# Designing a minibinder for phosphoribosyl-dephospho-CoA transferase

How can a small protein grip a surface that mixes exposed backbone, oily side chains and charges of both signs? Backbone needs hydrogen-bond partners, nonpolar patches need a close fit, and charges are costly to bury unpaired. This is the problem posed by the target, phosphoribosyl-dephospho-CoA transferase from Enterobacterales. All structures and outcomes here are computed, not measured.

Target sequence: MQRISFALSRRRCWRRVRSCLPRRFTAYAPVGAAIALSEHDWPWRWGITGSTGYALATQQPTLHAASDLDLVIRAPEPLARDTLQRWQAQTDTLACRVDTQVETPSGAFALSEWLREGRALVKTVTGPILTASPWSRELQ

Starting minibinder, 82 residues: MSEAFVREIRRAFPNPVLIMEPDGELTMDIYKDNVTESDVELVRRIVERVVRELGLELTITISVVRGSPDKIRPIFLFNPPQ

This is the structural model for those sequences.
Amino acid sequence: MQRISFALSRRRCWRRVRSCLPRRFTAYAPVGAAIALSEHDWPWRWGITGSTGYALATQQPTLHAASDLDLVIRAPEPLARDTLQRWQAQTDTLACRVDTQVETPSGAFALSEWLREGRALVKTVTGPILTASPWSRELQ
Amino acid sequence: MSEAFVREIRRAFPNPVLIMEPDGELTMDIYKDNVTESDVELVRRIVERVVRELGLELTITISVVRGSPDKIRPIFLFNPPQ
């Protein structure tokens, strides 16, 4: 399994992300939650996906007041458990339901389940594998 | 703007993963079992055309990564509107 990954980056657009959004989007709970989360310094790349990510990227009016916030953390290397716990605690304070997926080289897993259960289903190229060690080379 | 781009990619590659990062960077992941040089070139052509049409100054980074998560059912990081 391989992927083509690419990024488009606007110079100077970041300082005015709110001005790049339709104003109606800033009133939706998942957008406000994402902005609040972005005010922290996290030691990893992360982003907004799902319906909220789609609406922000395309400027389509696809959000609902009850929309969940779907987040992804890019984790090519093992991440510190205590920082992931801090992330989960922060997302639990937000005014909407948040689902965080952690993307590893072997596949993605649900953060809340891994933190709660000590293990998670990693969606690998050979199917889901239940593991306590999502970054294990044995999964590759 | 970005909708036309997503639609063009989806025409060639099903189920792209779209991620909006907090600094305003847009990331798209395209999953395929065997990525060829033709696939990369197709993506490059689409991206370059869209960037040219938008008249924006953009930085484009394209990479191929092994050991990606899923084949057909990746983490769907966006849902098309109904």
């Amino acid at each position: 399994m391989q992927r083509i990954s690419f990024a488009l980056s606007r110079r100077r657009c970041w300082r005015r992300v709110r001005s790049c959004l339709p104003r109606r989007f800033t009133a939706y709970a998942p957008v406000g939650a994402a902005i609040a989360l972005s005010e922290h310094d996290w030691p990893w790349r992360w982003g907004i996906t799902g319906s909220t990510g789609y609406a922000l990227a395309t400027q389509q009016p696809t959000l609902h007041a009850a929309s969940d916030l779907d987040l992804v953390i890019r984790a090519p290397e093992p991440l510190a458990r205590d920082t992931l716990q801090r992330w989960q605690a922060q997302t639990d304070t937000l005014a909407c339901r948040v689902d965080t997926q952690v993307e590893t080289p072997s596949g993605a897993f649900a953060l809340s389940e891994w933190l709660r259960e000590g293990r998670a289903l990693v969606k690998t190229v050979t199917g889901p594998i239940l593991t306590a060690s999502p970054w294990s080379r044995e999964l590759q | 703007m970005s909708e036309a781009f997503v639609r063009e990619i989806r025409r060639a590659f099903p189920n792209p993963v779209l991620i909006m990062e907090p600094d305003g960077e847009l990331t798209m992941d395209i999953y395929k079992d065997n990525v060829t040089e033709s696939d990369v070139e197709l993506v490059r052509r689409i991206v370059e055309r869209v960037v040219r049409e938008l008249g924006l100054e953009l930085t484009i980074t394209i990479s191929v990564v092994r050991g990606s998560p899923d084949k057909i059912r990746p983490i769907f990081l966006f849902n098309p509107p109904q």

Each variant is made from the best design so far, called the reference, and compared with it. Target residues are marked as such; all others belong to the binder.

## 1. L18N, D23L, F78W

L18, in strand 1, packs against target Y54 and makes a backbone hydrogen bond to target T49. In the loops, D23 grazes target W14 and F78 has no steady partner. What is the expected binding outcome?

Prediction: Likely impaired. No reliable pose emerges. Asparagine may cover the tyrosine ring less well than leucine, but any of the edits could be responsible.

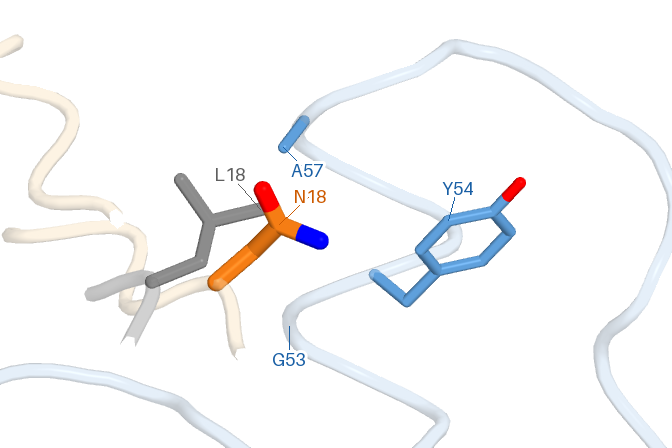
L18N near target G53, Y54 and A57, with the old side chain gray, the new one orange and target residues blue. Here and below, any dashes link polar atoms that lie close in one sampled model; the text counts only contacts that most of the models share.

## 2. I19Y, V65D, P81Y

I19, in strand 1, rests on target G47 and V72. V65, in strand 3, pairs backbones with target R3, while loop residue P81 is unengaged. What verdict do these edits earn?

Prediction: Unfavourable; modelled binding falls. The complex becomes uncertain, possibly because tyrosine is too bulky for the space at 19.

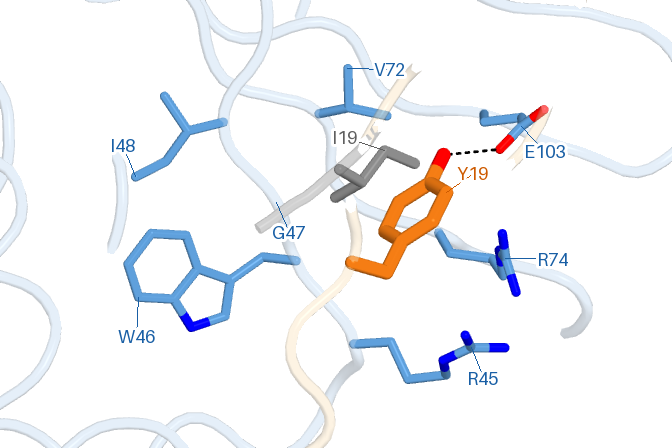
I19Y among target R45, W46, G47, V72 and R74.

## 3. D70E, P81K

Both positions lie in loops, and only D70 reaches the target, brushing its M1. Are the edits enhancing, neutral or detrimental?

Prediction: Neutral. Neither new residue holds a contact, which may explain the tolerance, although L58 and I60 lose their packing.

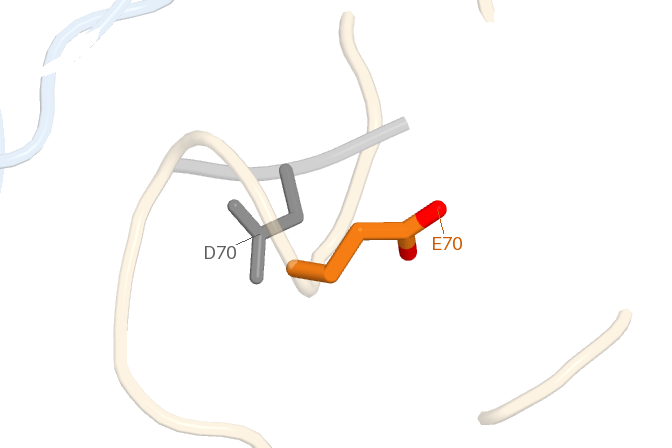
D70E, with the old binder laid onto the new pose and no target residue close enough to draw.

## 4. I19Q, E25T, M28Q

I19 covers target G47 and V72. In strand 2, E25 meets target A7 and S9 and forms a salt bridge with target R45, while M28 bonds and packs with target F6. Are the edits tolerated?

Prediction: No, expected affinity is lost. The binder cannot be placed confidently. Removing two nonpolar side chains and a charge pair together is a plausible cause.

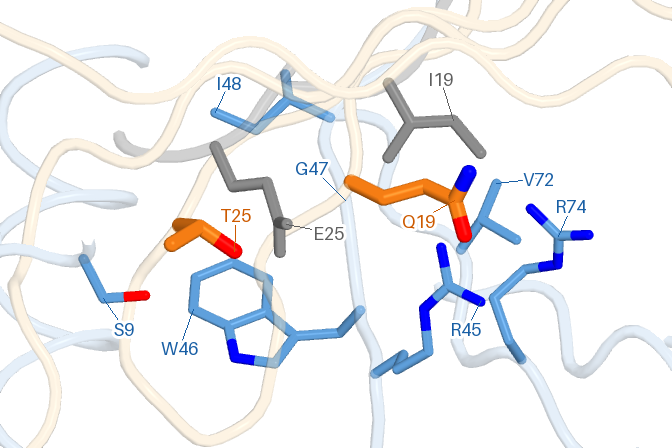
I19Q and E25T near target S9, R45, G47 and V72.

## 5. P22M, D39F

P22, in the loop after strand 1, lies against target W14 and W46. D39, in helix 2, skims target I4. Does predicted binding go down?

Prediction: Yes, it drops. No dependable pose remains. Proline's rigid ring may shape this turn in a way that flexible methionine cannot.

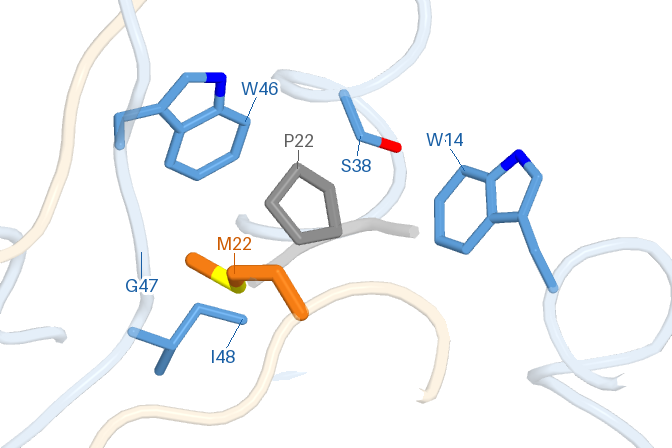
P22M laid onto the earlier pose, near target W14, S38 and W46.

## 6. P22I, L58Y, T61K

P22 meets the same tryptophans, loop residue L58 touches target R10, and T61, in strand 3, pairs backbones with target A7. How should binding compare with the reference?

Prediction: Likely weaker. The binding mode is unresolved. Proline loss is again a suspect, though it is not tested alone.

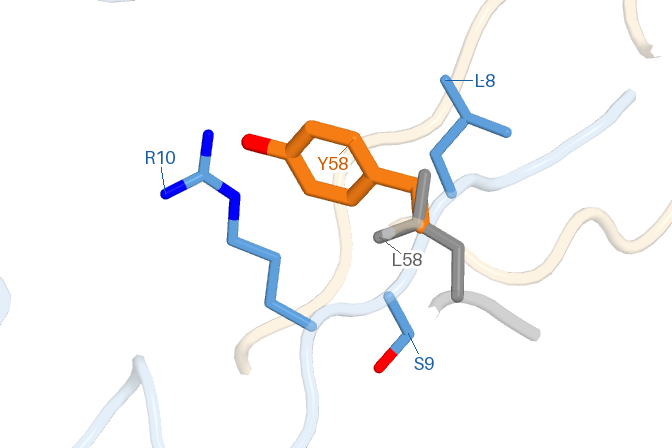
L58Y laid onto the earlier pose, beside target L8, S9 and R10.

## 7. P22N, M28I, I75V

P22 contacts target W14 and W46, and M28 lies along target F6. I75, in strand 4, has no lasting contact. What is the verdict?

Prediction: Unfavourable; computed binding declines. No convincing complex forms. A polar replacement for proline may fit the tryptophans poorly, though the other edits could contribute.

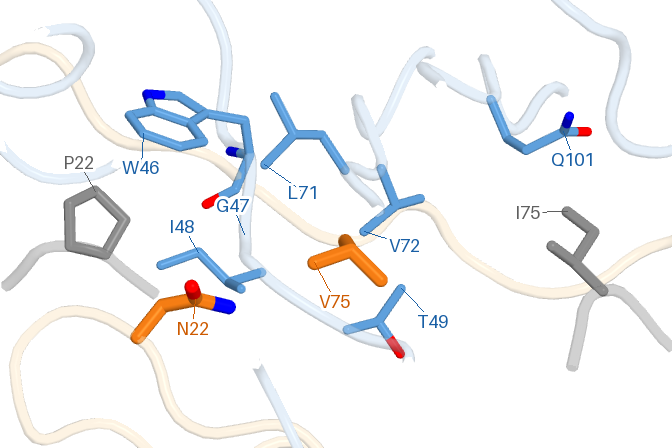
I75V and P22N laid onto the earlier pose, near target W46, G47, V72 and Q101.

## 8. L58Y, R66T

L58 leans on target R10, and R66, also in a loop, on target Q2. How would you classify the effect?

Prediction: Neutral. Both contacts survive, and Y58 also reaches target L8. E57 trades its salt bridge with target R11 for a backbone hydrogen bond. This tolerance suggests that P22I or T61K drives the loss in variant 6.

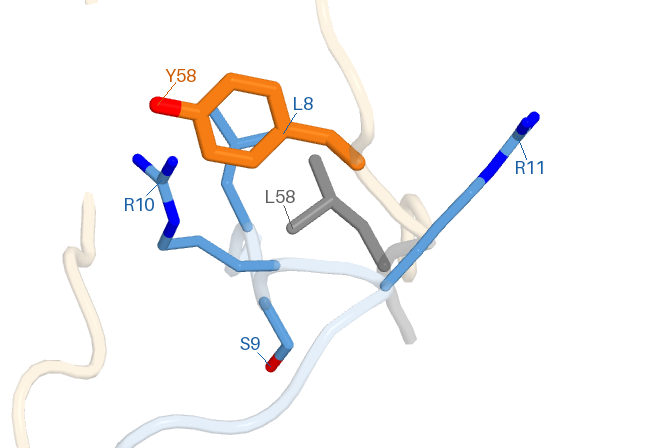
L58Y alongside target L8, S9, R10 and R11.

## 9. P22V, M28L, P69L

P22 sits against the target's tryptophans and M28 against its F6, while loop residue P69 lacks a stable partner. Are these nonpolar replacements tolerated?

Prediction: No, modelled affinity suffers. The pose is again unreliable, hinting that hydrophobicity alone cannot stand in for proline at 22.

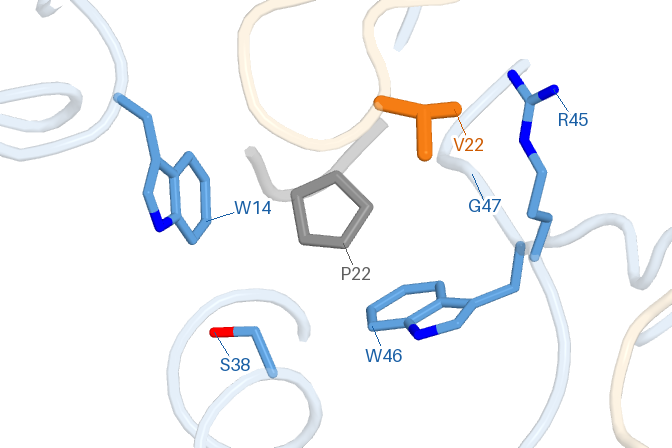
P22V laid onto the earlier pose, near target W14, R45 and W46.

## 10. E21F, S68G

E21, in strand 1, forms a salt bridge with target R45. Loop residue S68 pairs backbones with target M1. Does expected binding fall?

Prediction: No, it rises, and this variant becomes the reference. F21 packs across target R45, W46, G47 and R74, while D23 takes up the salt bridge. G68 loses its contact, and E57 its salt bridge. An aromatic ring can lie against arginine's flat end group and aliphatic stem, so F21 probably adds packing while its neighbour satisfies the charge.

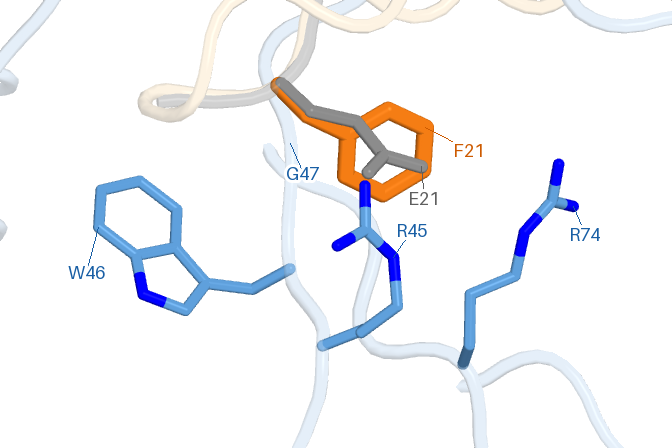
E21F beside target R45, W46, G47 and R74.

## 11. T61I, V64R, D70E

In strand 3, T61 bonds to the backbone of target A7, and V64 grazes target R3 and I4. D70 is unengaged. What binding outcome do you expect?

Prediction: Likely improved; all three edits carry forward. None of the new residues holds a contact, but the pose shifts. K71 and R73 gain salt bridges with target E103, although R73 also nears the positive target R74. Contacts from F5, E25 and L26 to target F6, A7 and L8 disappear. The benefit seems indirect, and the contacts do not reveal which edit causes it.

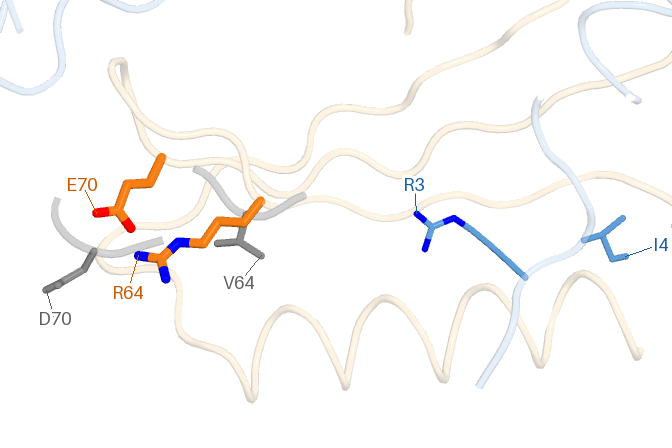
V64R and D70E, with target R3 and I4.

## 12. S2A, D23E

S2, in helix 1, lightly touches target A57, T58 and Q59. D23 pairs with target R45. What verdict would you give?

Prediction: Neutral; modelled binding is flat and the reference stays. A2 packs against target A57 and T58, and E23 keeps the salt bridge. The pose shifts and V6, I19 and M20 lose some packing, perhaps cancelling any gain.

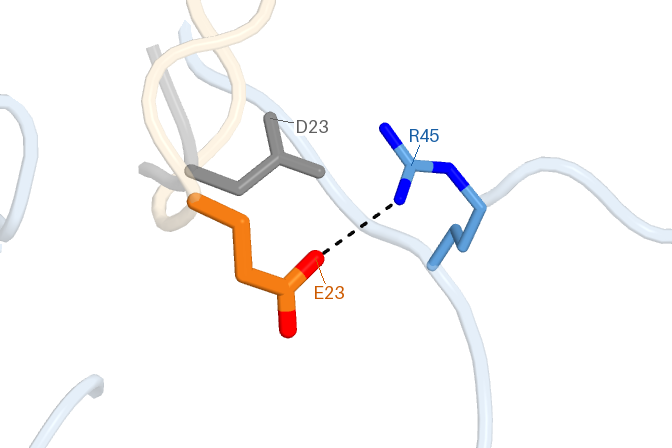
D23E and target R45, with the old binder laid onto the new pose.

## 13. M20F, I60V, P69L

M20, in strand 1, pairs backbones with target I48 and covers target L56 and A57. I60, in strand 3, has no steady partner, and P69 now rests on target T124. Is the effect enhancing, neutral or detrimental?

Prediction: Detrimental. In a shifted pose, F20 keeps target I48 and L56 but loses target A57. V60 meets target F6, and L69 only brushes target V125. Lost packing at 20 or 69 could explain the decline.

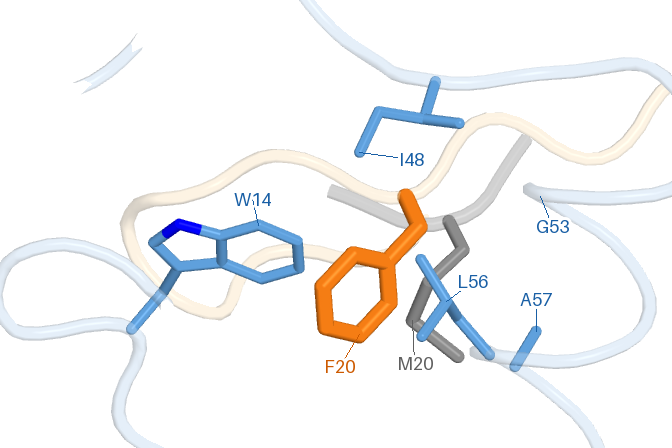
M20F among target W14, I48, L56 and A57.

## 14. M20F, S63E

M20 again starts against target I48, L56 and A57, while S63, in strand 3, is unengaged. Is this pair tolerated?

Prediction: Yes, and computed affinity even improves, giving a new reference. As the pose shifts, F20 retains all three partners and adds target L21. E63 and I61 meet target M1. The larger ring appears to suit this nonpolar patch, but variant 13 shows that the result depends on the accompanying edits.

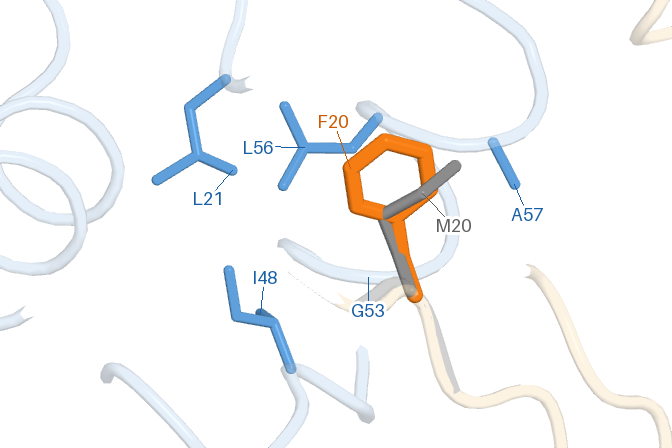
M20F among target L21, I48, L56 and A57.

## 15. I60L, G68Q, R73E

I60 now touches target I4, and G68 pairs backbones with target P105. R73, in strand 4, bridges to target E103 and lies against target R74 despite their like charges. Does modelled binding go down?

Prediction: Yes, it drops sharply. Q68 and E73 hold no contacts, L60 skims target F6, and K71 loses its salt bridge too. The binder shifts, recovering its earlier contacts with target F6, A7 and L8. Repulsion between E73 and target E103 is a likely cause, though losing glycine's flexibility may also matter.

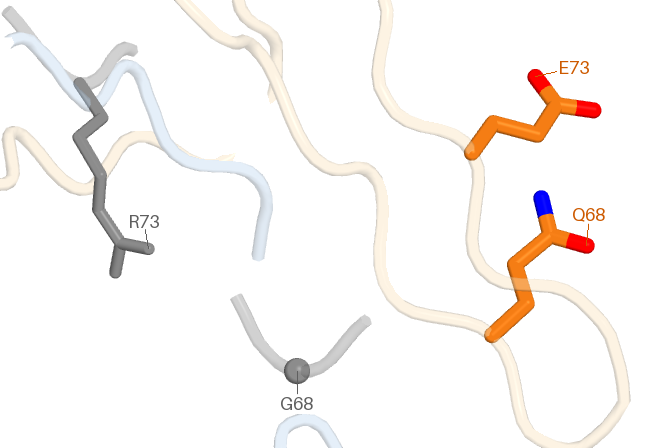
G68Q and R73E, with the old binder laid onto the new pose and no target residue close enough to draw.

## 16. P22L, P69L

P22 now packs against target L21 and W46 and pairs backbones with target C20. P69 grazes target K123, T124 and V125. What is the expected outcome?

Prediction: Likely far weaker than the reference. No trustworthy pose remains. Both prolines may hold their loops in shape, since every variant replacing either one fares worse.

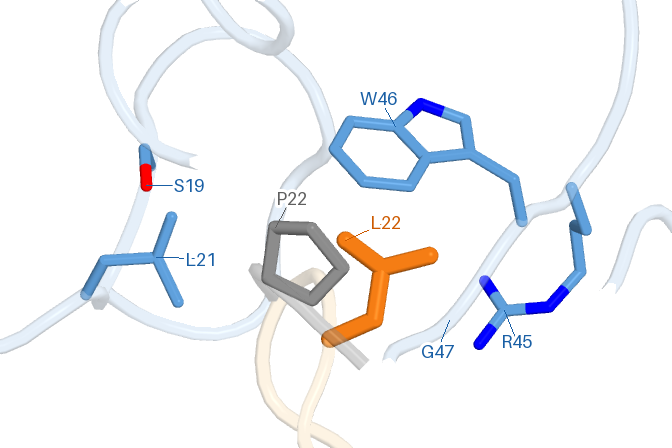
P22L laid onto the earlier pose, near target S19, L21 and W46.

## 17. S2M, L26I, I60V

S2 contacts target T58, L26 in strand 2 contacts target A57, and I60 contacts target I4. What is your verdict?

Prediction: Favourable; expected binding rises and the edits are kept. M2 spans target A57 and T58, I26 stays on target A57, and V60 only skims target S5, F6 and A7. Methionine's longer reach may help, but V6 and R10 of the binder lose packing as the pose shifts, so the contacts explain the gain only partly.

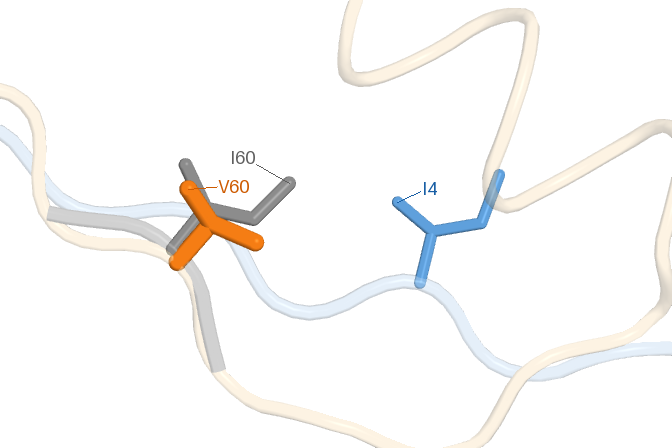
I60V with target I4.

## 18. E25D, E63L, P69D

E25 lies against target W14 and bridges to target R45. E63 has no steady contact, and P69 brushes target K123, T124 and V125. How would you classify these edits?

Prediction: Strongly detrimental. D25 keeps the salt bridge but packs against target S9 and R45 instead. L63 and I26 pair backbones with target S5 and L8, and D69 is unengaged. Meanwhile E3 and L18 lose some packing, and K71 parts from target E103. As in variant 15, a shift toward the target's N-terminal strand seems to cost more than it returns.

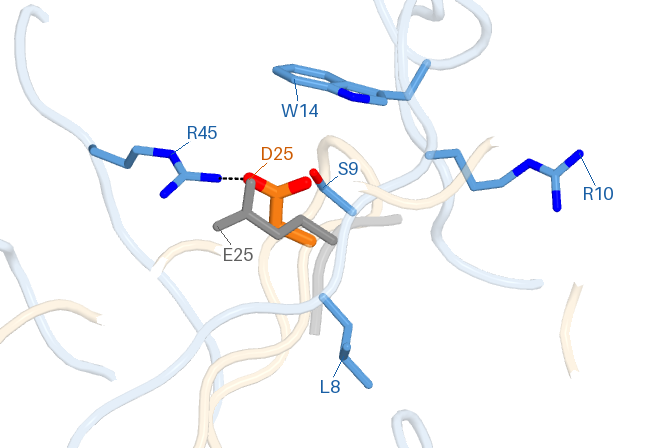
E25D near target S9, W14 and R45.

## 19. E3H, K71R

E3, in helix 1, packs against target T58 and Q60 and hydrogen-bonds to the latter. K71, in strand 4, bridges to target E103. Are the edits tolerated?

Prediction: Yes, with modelled affinity about unchanged; the reference stays. R71 preserves the salt bridge, suggesting that either positive side chain serves. In the shifted pose H3 only grazes the former partners of E3, and R73 stops packing against target R74, at little apparent cost.

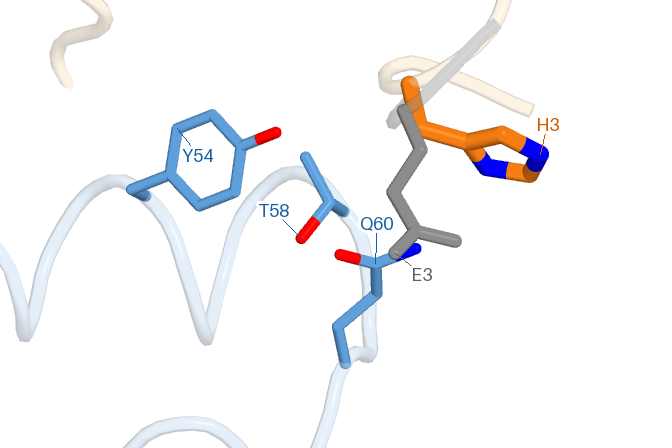
E3H near target Y54, T58 and Q60.

## The best design

Variant 17 is the best overall and is predicted to bind far better than the start. It carries S2M, M20F, E21F, L26I, I60V, T61I, S63E, V64R, S68G and D70E.

Final sequence: MMEAFVREIRRAFPNPVLIFFPDGEITMDIYKDNVTESDVELVRRIVERVVRELGLELTVIIERVRGGPEKIRPIFLFNPPQ

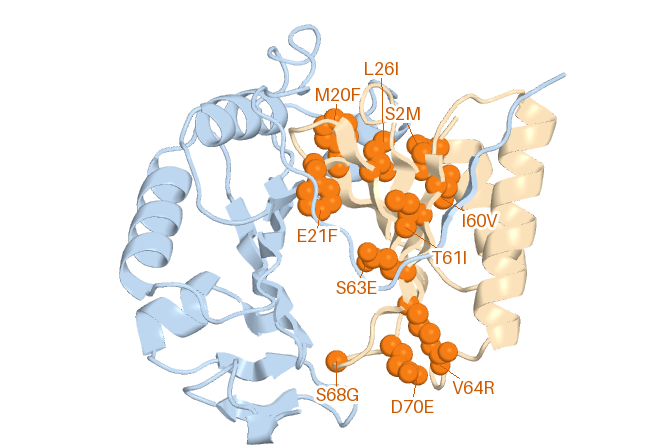
The final complex, with the target pale blue, the binder pale orange and side chains that differ from the start as orange spheres.

## What this target wants

The predictions favour a nonpolar strand at binder positions 18 to 21, hydrogen-bonded through its backbone to target I48 and T49. Aliphatic residues at 18 and 19 cover target Y54 and G47. Phenylalanine at 20 fits target L21, L56 and A57, and another at 21 lies across target R45, W46 and R74. Proline at 22 follows against target W46, while M2 and I26 add nonpolar cover at target A57.

Around this core they favour complementary charges: acids at 23 and 25 for target R45, and bases at 71 and 73 for target E103.

They disfavour variants that replace P22 or P69, put polar residues at 18 or 19, or reverse the charge at 73. They also disfavour regaining the target's N-terminal strand at the expense of salt bridges to target E103. Because the edits always come in groups, each single-position preference remains an inference.